Our target is an ArsR family transcriptional regulator from Acidimicrobiaceae, or possibly one domain of it.

Here is the target's sequence: MSTDDVVTLRKEMDELVGTMCKAMNDPKRLMILYALREGPLSVGNIADLLESNQANISQHLAVLRERGLVESSRQGNSIFYSLRHPKIIDAIDTLRLVMQEEISRRTELYYSI

And here is the starting design, an 83-residue minibinder: SKEERIEEYLDRLFLLMILLPQLLMAIAAGDPEAIERLAERYRDNPDFQELVRLANGSIDRAEKGAKKIMSRQFDKLEAAVKS

Predicted structure:
Amino acid sequence: MSTDDVVTLRKEMDELVGTMCKAMNDPKRLMILYALREGPLSVGNIADLLESNQANISQHLAVLRERGLVESSRQGNSIFYSLRHPKIIDAIDTLRLVMQEEISRRTELYYSI
Amino acid sequence: SKEERIEEYLDRLFLLMILLPQLLMAIAAGDPEAIERLAERYRDNPDFQELVRLANGSIDRAEKGAKKIMSRQFDKLEAAVKS
Repeated sequence: MSTDDVVTLRKEMDELVGTMCKAMNDPKRLMILYALREGPLSVGNIADLLESNQANISQHLAVLRERGLVESSRQGNSIFYSLRHPKIIDAIDTLRLVMQEEISRRTELYYSI
Repeated sequence: SKEERIEEYLDRLFLLMILLPQLLMAIAAGDPEAIERLAERYRDNPDFQELVRLANGSIDRAEKGAKKIMSRQFDKLEAAVKS
């Protein structure tokens, strides 16, 4: 690993942290993303599920769509929202499980130093 | 060894990046007990303990805290690579 590799990795991780936190800056946006994990929902469906009003949910969905995290489609008289890249959530969950095992292993190494 | 130090710093950086989304989800759920359970699960990870403390239940503070911790680890990684 070179010094240039470290500089590149630092920049990429800093940008990823910023992008992730901007997308998840509001608890409602995170809950909306989780609600969509199992398939498309209308604004009304999301609002009922989260016990929130539709105007608030619509505002959050607009931000999520602008950030490329959700997409919309019209079905009849209703607009439905879905995760643009649902495998991203599966990938994060998979990495979390793997890292739980890795954290246990590294915890043992950390204390053995 | 130099290589073991580089691997250690990289592992800590990648681990923090995997744990950050989990903390953000717990904060967004508005459930202090979820945050506490997560902190207890990773009680032996000092970077994560610092992140939980710096975040103090806030997405914005979690961002700042993560960047602060990462900056320290990248400084160490850069020094190890140069040595």

Every structure and binding effect that follows is predicted by computation rather than measured.

Step 1 puts leucine in place of Pro46, in the binder's third helix. Benchmarked against the current lead, for now the starting design, the variant ranks about equally for predicted binding. Leucine generally suits a helix better than proline, but neither design can be placed reliably on the target, so we have no contacts to compare. We keep Pro46.

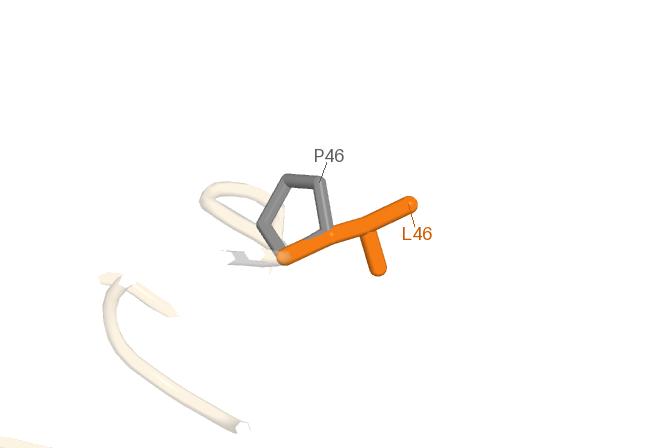
Leucine (orange) in place of the binder's Pro46 (gray), with no target residue, otherwise shown in blue, near enough to draw. These views use one predicted model apiece and draw its polar contacts as dashes; the text follows the consensus of the predictions, so the two can differ.

Step 2 puts glycine in place of Met25 in the first helix and tyrosine in place of Phe74 in the fourth. Introduced into this binder, the pair is a predicted setback for binding. Again there is no dependable model of the complex to explain it, and neither mutation goes forward.

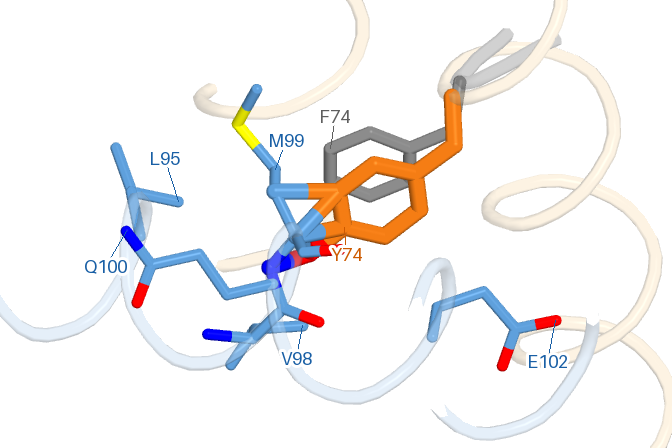
Tyrosine in place of the binder's Phe74, with the target's Leu95, Val98, Met99, Gln100 and Glu102.

Step 3 puts tyrosine in place of Phe14 in the first helix and methionine in place of Ala66 in the fourth. As long as both are included, the binder is expected to outbind the current lead. We now have a well-defined complex, in which the binder's Tyr14 rests against the target's Met13, and its Met66 against the target's Val17. Methionine may reach a hydrophobic surface that alanine is too short for, though we cannot divide the credit between the mutations. This design becomes the current lead.

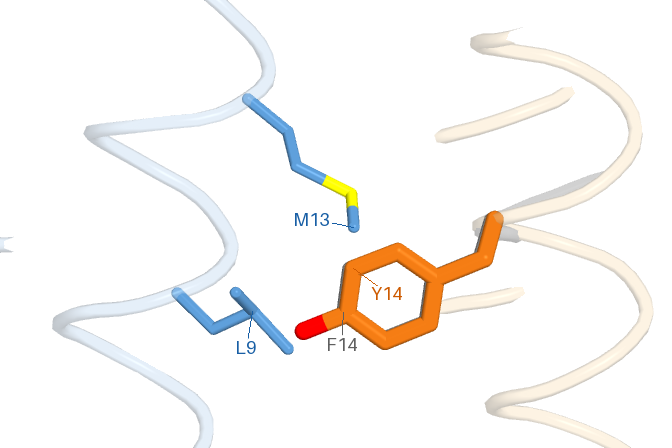
Tyrosine in place of the binder's Phe14, with the target's Leu9 and Met13.

Step 4 changes the fourth helix, with tyrosine in place of Met66, glycine in place of Met70 and valine in place of Leu77. It seems from the prediction that this variant binds far less strongly than the current lead. In the lead, these side chains cover a hydrophobic stretch: Met66 meets the target's Val17, Met70 the target's Met13 and Val17, and Leu77 the target's Met1 and Val6. The variant has no clear placement. Shrinking two of them plausibly uncovers that stretch, and glycine may also loosen the helix. We discard all three.

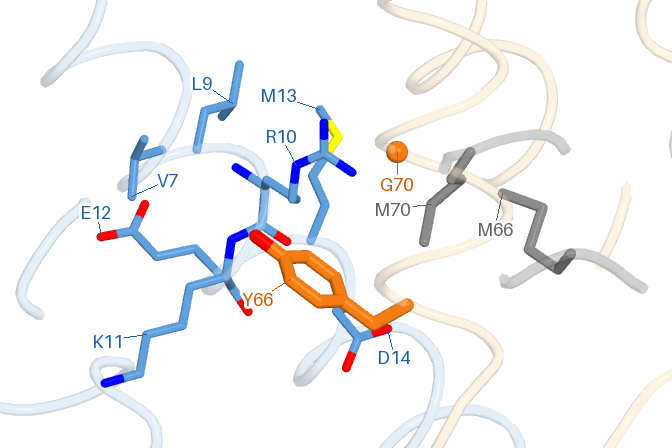
Tyrosine and glycine in place of the binder's Met66 and Met70, with target residues including Leu9, Arg10, Met13 and Asp14.

Step 5 tries tyrosine in place of Phe74 by itself. Versus the current lead, the variant is predicted to be the weaker binder. The phenylalanine ring lies against the target's Leu9, Arg10 and Met13, whereas with tyrosine the arrangement becomes uncertain. Perhaps the added hydroxyl is hard to accommodate as this particular lead sits on the target. The lead is unchanged.

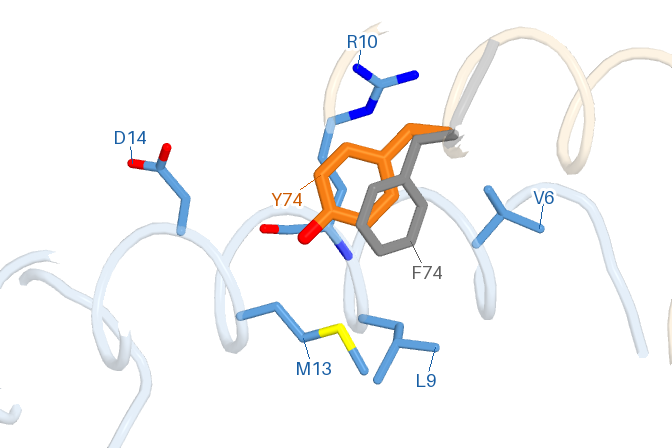
Tyrosine in place of the binder's Phe74, with the target's Val6, Leu9, Arg10, Met13 and Asp14.

Step 6 puts methionine in place of Glu63 and tryptophan in place of Met66, a turn apart on the fourth helix. According to the prediction, this variant binds far worse than the current lead. The original residues touch the target's Cys21 and Val17 respectively, and their replacements cannot be located with confidence. A bulky, rigid ring may fit poorly where flexible methionine lies, but either mutation could be responsible. Both are dropped.

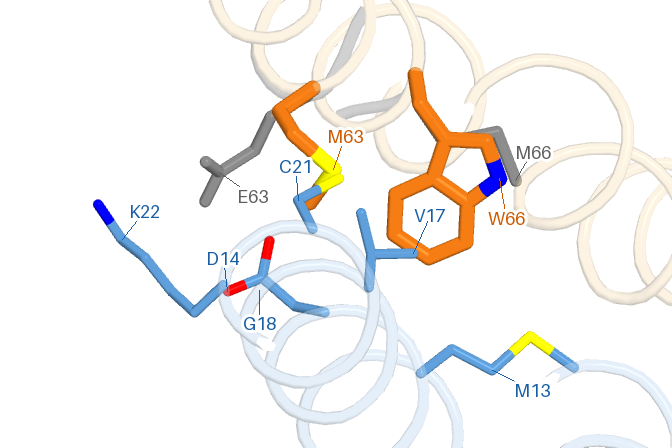
Methionine and tryptophan in place of the binder's Glu63 and Met66, with target residues including Val17, Gly18, Cys21 and Lys22.

Step 7 tries glycine in place of Met25 alone. Benchmarked against the current lead, it ranks about equally for computed binding. The methionine leans on the target's Val98, while glycine only grazes the target's Leu95, Val98 and Met99. Elsewhere, the binder's Glu63 gains a salt bridge to the target's Lys22, and the binder's Met17 loses touch with the target's Met20. Gains and losses may cancel, and the side chain at 25 looks dispensable. The lead stays as it is.

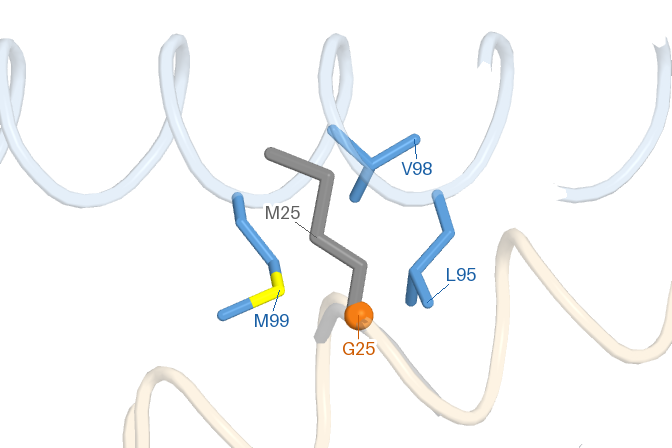
Glycine in place of the binder's Met25, with the target's Leu95, Val98 and Met99.

Step 8 puts valine in place of Glu63. Introduced into this binder, the mutation is a setback for modelled binding. Glutamate lies against the target's Cys21, and the valine variant gives no trustworthy contacts. Valine is shorter, uncharged and branched near the backbone, so it may lose reach, helix stability or attraction to the target's nearby Lys22. We keep Glu63.

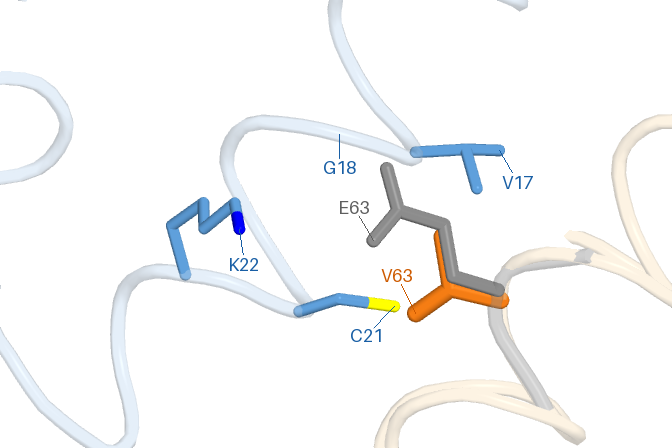
Valine in place of the binder's Glu63, with the target's Val17, Gly18, Cys21 and Lys22.

Step 9 puts phenylalanine in place of Leu10 in the first helix and isoleucine in place of Leu77 in the fourth. As long as these are included, the binder is expected to underperform the current lead. Both leucines touch the target's Met1, and the binder's Leu77 also reaches the target's Val6. The variant's position is unresolved. Since both replacements are hydrophobic, shape may be what matters at one or both sites. The leucines stay.

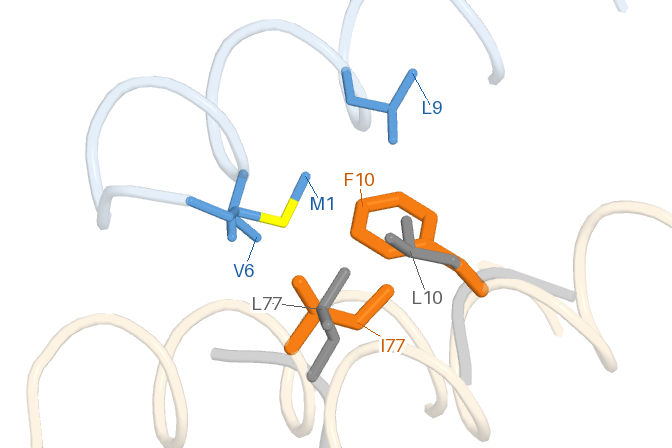
Phenylalanine and isoleucine in place of the binder's Leu10 and Leu77, with the target's Met1, Val6 and Leu9.

Step 10 puts valine in place of Met66. It seems from the model that this variant binds less strongly than the current lead. Methionine reaches the target's Val17, while with valine no convincing complex emerges. A long, flexible side chain may suit this spot, which would also fit the losses with tyrosine and tryptophan, although those came with other mutations. We keep Met66.

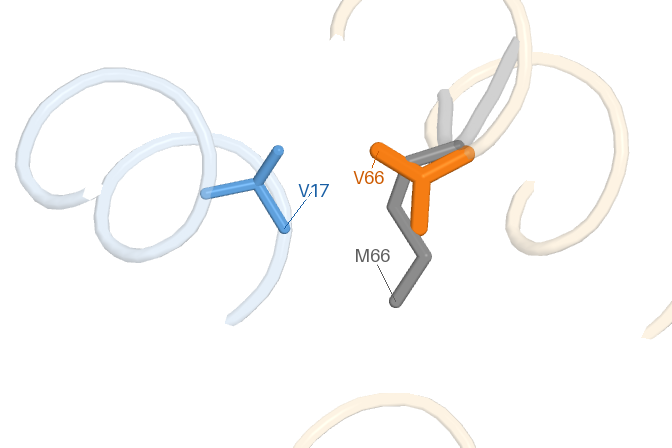
Valine in place of the binder's Met66, with the target's Val17.

Step 11 puts tryptophan in place of Leu24, in the first helix. Versus the current lead, the variant is computed to be the weaker binder. Leucine nestles against the target's Met20 and Cys21, two sulfur-containing side chains that suit a nonpolar partner. We cannot tell where the tryptophan settles, but its double ring may be too large for the space. Leu24 stays.

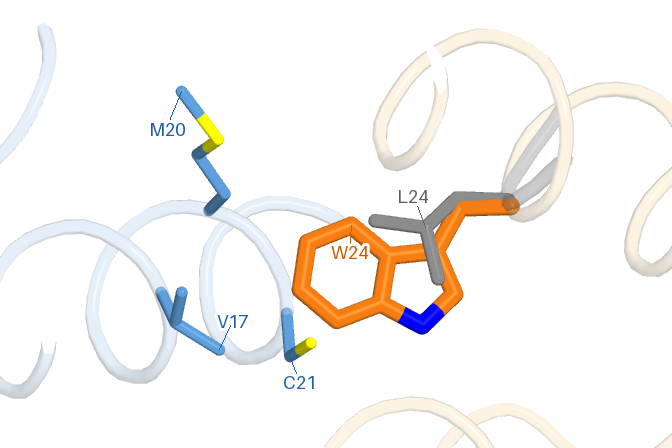
Tryptophan in place of the binder's Leu24, with the target's Val17, Met20 and Cys21.

Step 12 puts arginine in place of Glu78, in the fourth helix. According to the prediction, this variant binds far worse than the current lead. The glutamate touches the target's Thr3 and forms a salt bridge with the target's Arg10. With arginine, the binder has no reliable placement. The likely reason is that reversing the charge turns an attraction into a repulsion. We keep Glu78.

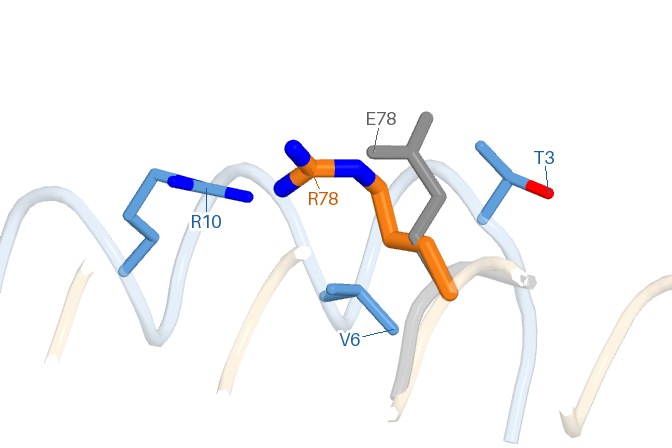
Arginine in place of the binder's Glu78, with the target's Thr3, Val6 and Arg10.

Step 13 changes one face of the first helix, with leucine in place of Met17, alanine in place of Pro21 and glycine in place of Met25. Benchmarked against the current lead, the variant ranks far higher for predicted binding. At binder position 17, methionine touches the target's Met13, Leu16, Val17 and Met20, while leucine keeps only Met13 and Leu16. At 21, proline meets the target's Met20 and Leu95, and alanine the target's Thr94 and Leu95. At 25, firm contact with the target's Val98 gives way to a light brush against that residue and the target's Glu102.

Meanwhile the neighbours gain contacts: the binder's Ile18, Leu20 and Leu24 now reach the target's Ala91, Met20 and Leu95 respectively. Smaller side chains and the removal of a proline may let a more regular helix settle closer. Glycine alone makes little difference in step 7, which points to the other two mutations or to the combination. All three go forward in the new lead.

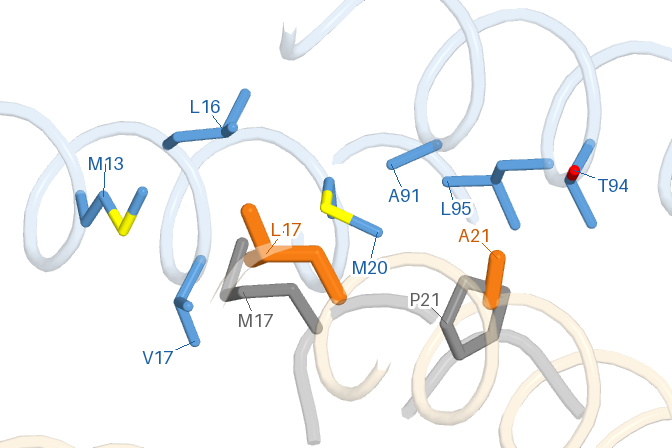
Leucine and alanine in place of the binder's Met17 and Pro21, with target residues including Met13, Leu16, Met20, Thr94 and Leu95.

Step 14 puts methionine in place of Leu10, proline in place of Leu20 and methionine in place of Leu77. Introduced into this binder, the set is a large setback for predicted binding. In the lead, Leu20 lies against the target's Val17 and Met20, while the other two leucines together cover the target's Met1 and Val6. The variant yields no well-defined complex. Proline is the natural suspect because it interrupts a helix's backbone hydrogen bonds, but it is not tested alone. We keep the leucines.

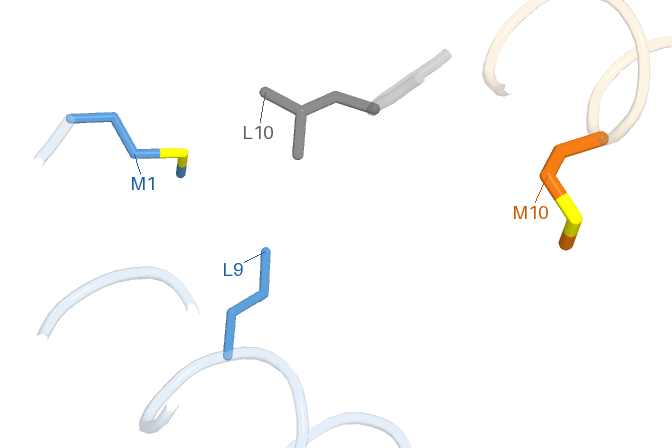
Methionine in place of the binder's Leu10, with the target's Met1 and Leu9.

Step 15 puts phenylalanine in place of Leu10, glutamine in place of Glu63 and lysine in place of Leu77. As long as all three are included, the binder is expected to fall far short of the current lead. The original residues between them touch the target's Met1, Val6 and Cys21, and the new contacts are uncertain. Burying lysine's charge against a nonpolar patch could be costly, though the other mutations may contribute. None is retained.

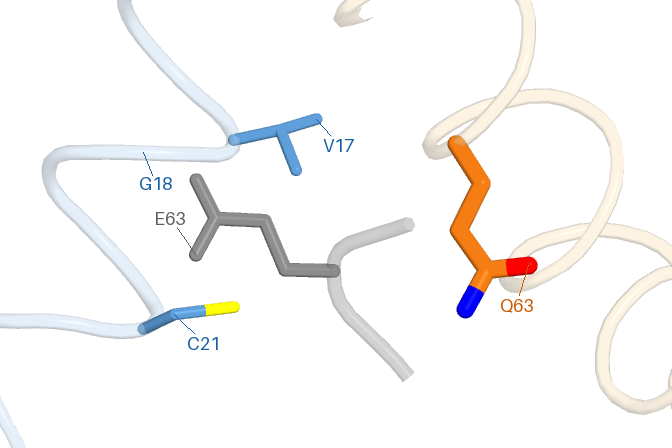
Glutamine in place of the binder's Glu63, with the target's Val17, Gly18 and Cys21.

Step 16 puts arginine in place of Phe74. It seems from the prediction that this variant binds far less strongly than the current lead. The ring rests on the target's Leu9, Arg10 and Met13, and without it the binder finds no definite position. Arginine probably both sacrifices aromatic packing and brings a positive charge up to the target's Arg10. The mutation is dropped.

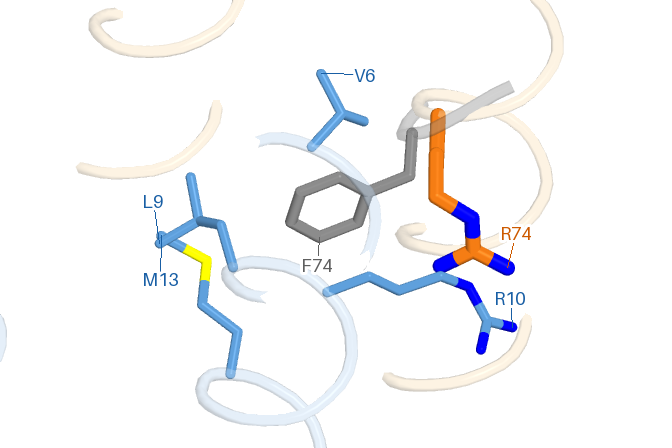
Arginine in place of the binder's Phe74, with the target's Val6, Leu9, Arg10 and Met13.

Step 17 puts arginine in place of Leu13 and leucine in place of Ala28 in the first helix, plus arginine in place of Lys82 in the fourth. Versus the current lead, the variant is predicted to be much the weaker binder. In the lead, Leu13 presses on the target's Met13, Ala28 just skims the target's Met24 and Ile103, and Lys82 hardly reaches the target's Thr3. The variant's contacts cannot be trusted. A charge at a hydrophobic contact or crowding at 28 could each do harm, and we cannot separate them. The lead stands.

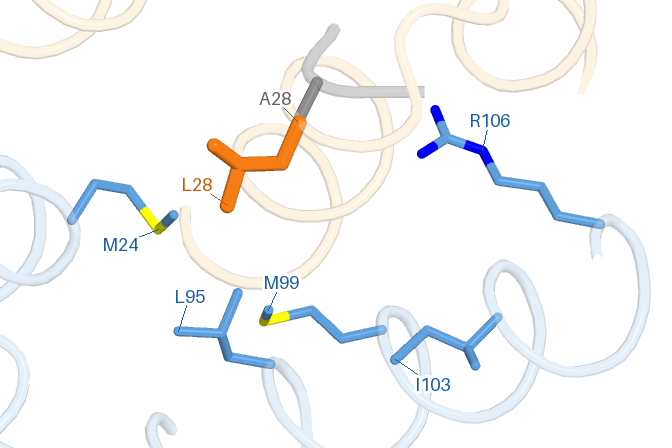
Leucine in place of the binder's Ala28, with the target's Met24, Leu95, Met99, Ile103 and Arg106.

Step 18 puts tyrosine in place of Phe74, now alongside the mutations from step 13. According to the prediction, this variant binds better than the current lead. Phenylalanine touches the target's Leu9, Arg10 and Met13, whereas tyrosine keeps only Arg10, and the binder's Tyr14 and Leu17 also lose the target's Met13. Those lost contacts do not explain the gain. The same mutation is a setback in step 5, so the altered first helix may change how the ring meets the target. We keep Tyr74.

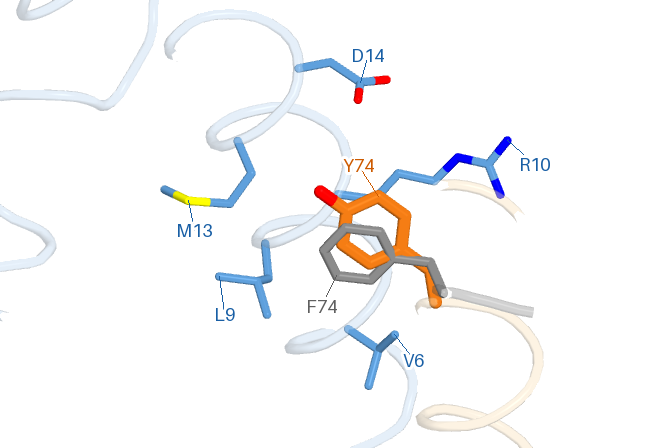
Tyrosine in place of the binder's Phe74, with the target's Val6, Leu9, Arg10, Met13 and Asp14.

That gives us the best design overall, carrying Tyr14, Leu17, Ala21, Gly25, Met66 and Tyr74. It ranks far above the start for predicted binding, and its interface is modelled with confidence.

Here is its sequence: SKEERIEEYLDRLYLLLILLAQLLGAIAAGDPEAIERLAERYRDNPDFQELVRLANGSIDRAEKGMKKIMSRQYDKLEAAVKS

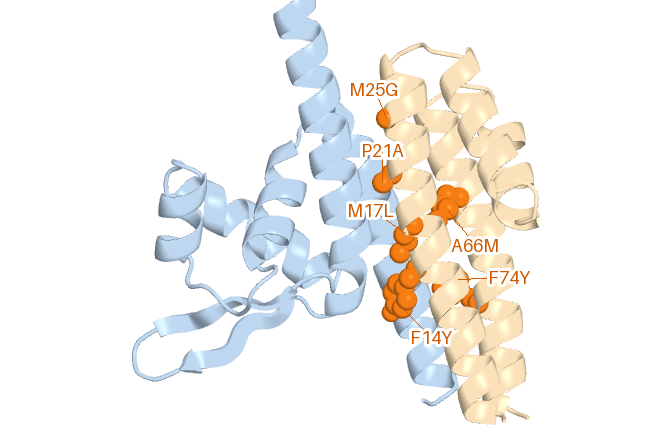
The whole final complex, with the target pale blue, the binder pale orange and the side chains that differ from the start as orange spheres.

So what does this target want? The predictions favor a largely hydrophobic face built from the binder's first and fourth helices. On the first, leucines at 10, 17, 20 and 24 cover the target's Met1, Leu16, Val17, Met20, Cys21, Met24 and Leu95. The binder's Tyr14, Ile18 and Ala21 lie along the target's helix from Lys87 to Leu95. Small residues at binder positions 21 and 25 are favored in combination with leucine at 17.

On the binder's fourth helix, Ile59 and Glu63 meet the target's Cys21, flexible Met66 and Lys67 meet the target's Val17, and Leu77, Val81 and Lys82 cover the start of the target's chain. The target's Arg10 is best served by aromatic, polar and acidic partners: the binder's Tyr74 lies against it, Ser71 offers a hydrogen bond, and Asp75 makes the salt bridge, a role Glu78 plays in an earlier lead.

The predictions disfavor arginine at binder positions 74 and 78, valine at 63 and 66, and tryptophan at 24. Less certainly, because the evidence comes from combined mutations, they disfavor large rings at 10 and 66, proline at 20, glycine at 70, and positive charges at 13 and 77. At 74 they favor an aromatic ring, with tyrosine preferred only once the first helix carries Leu17, Ala21 and Gly25.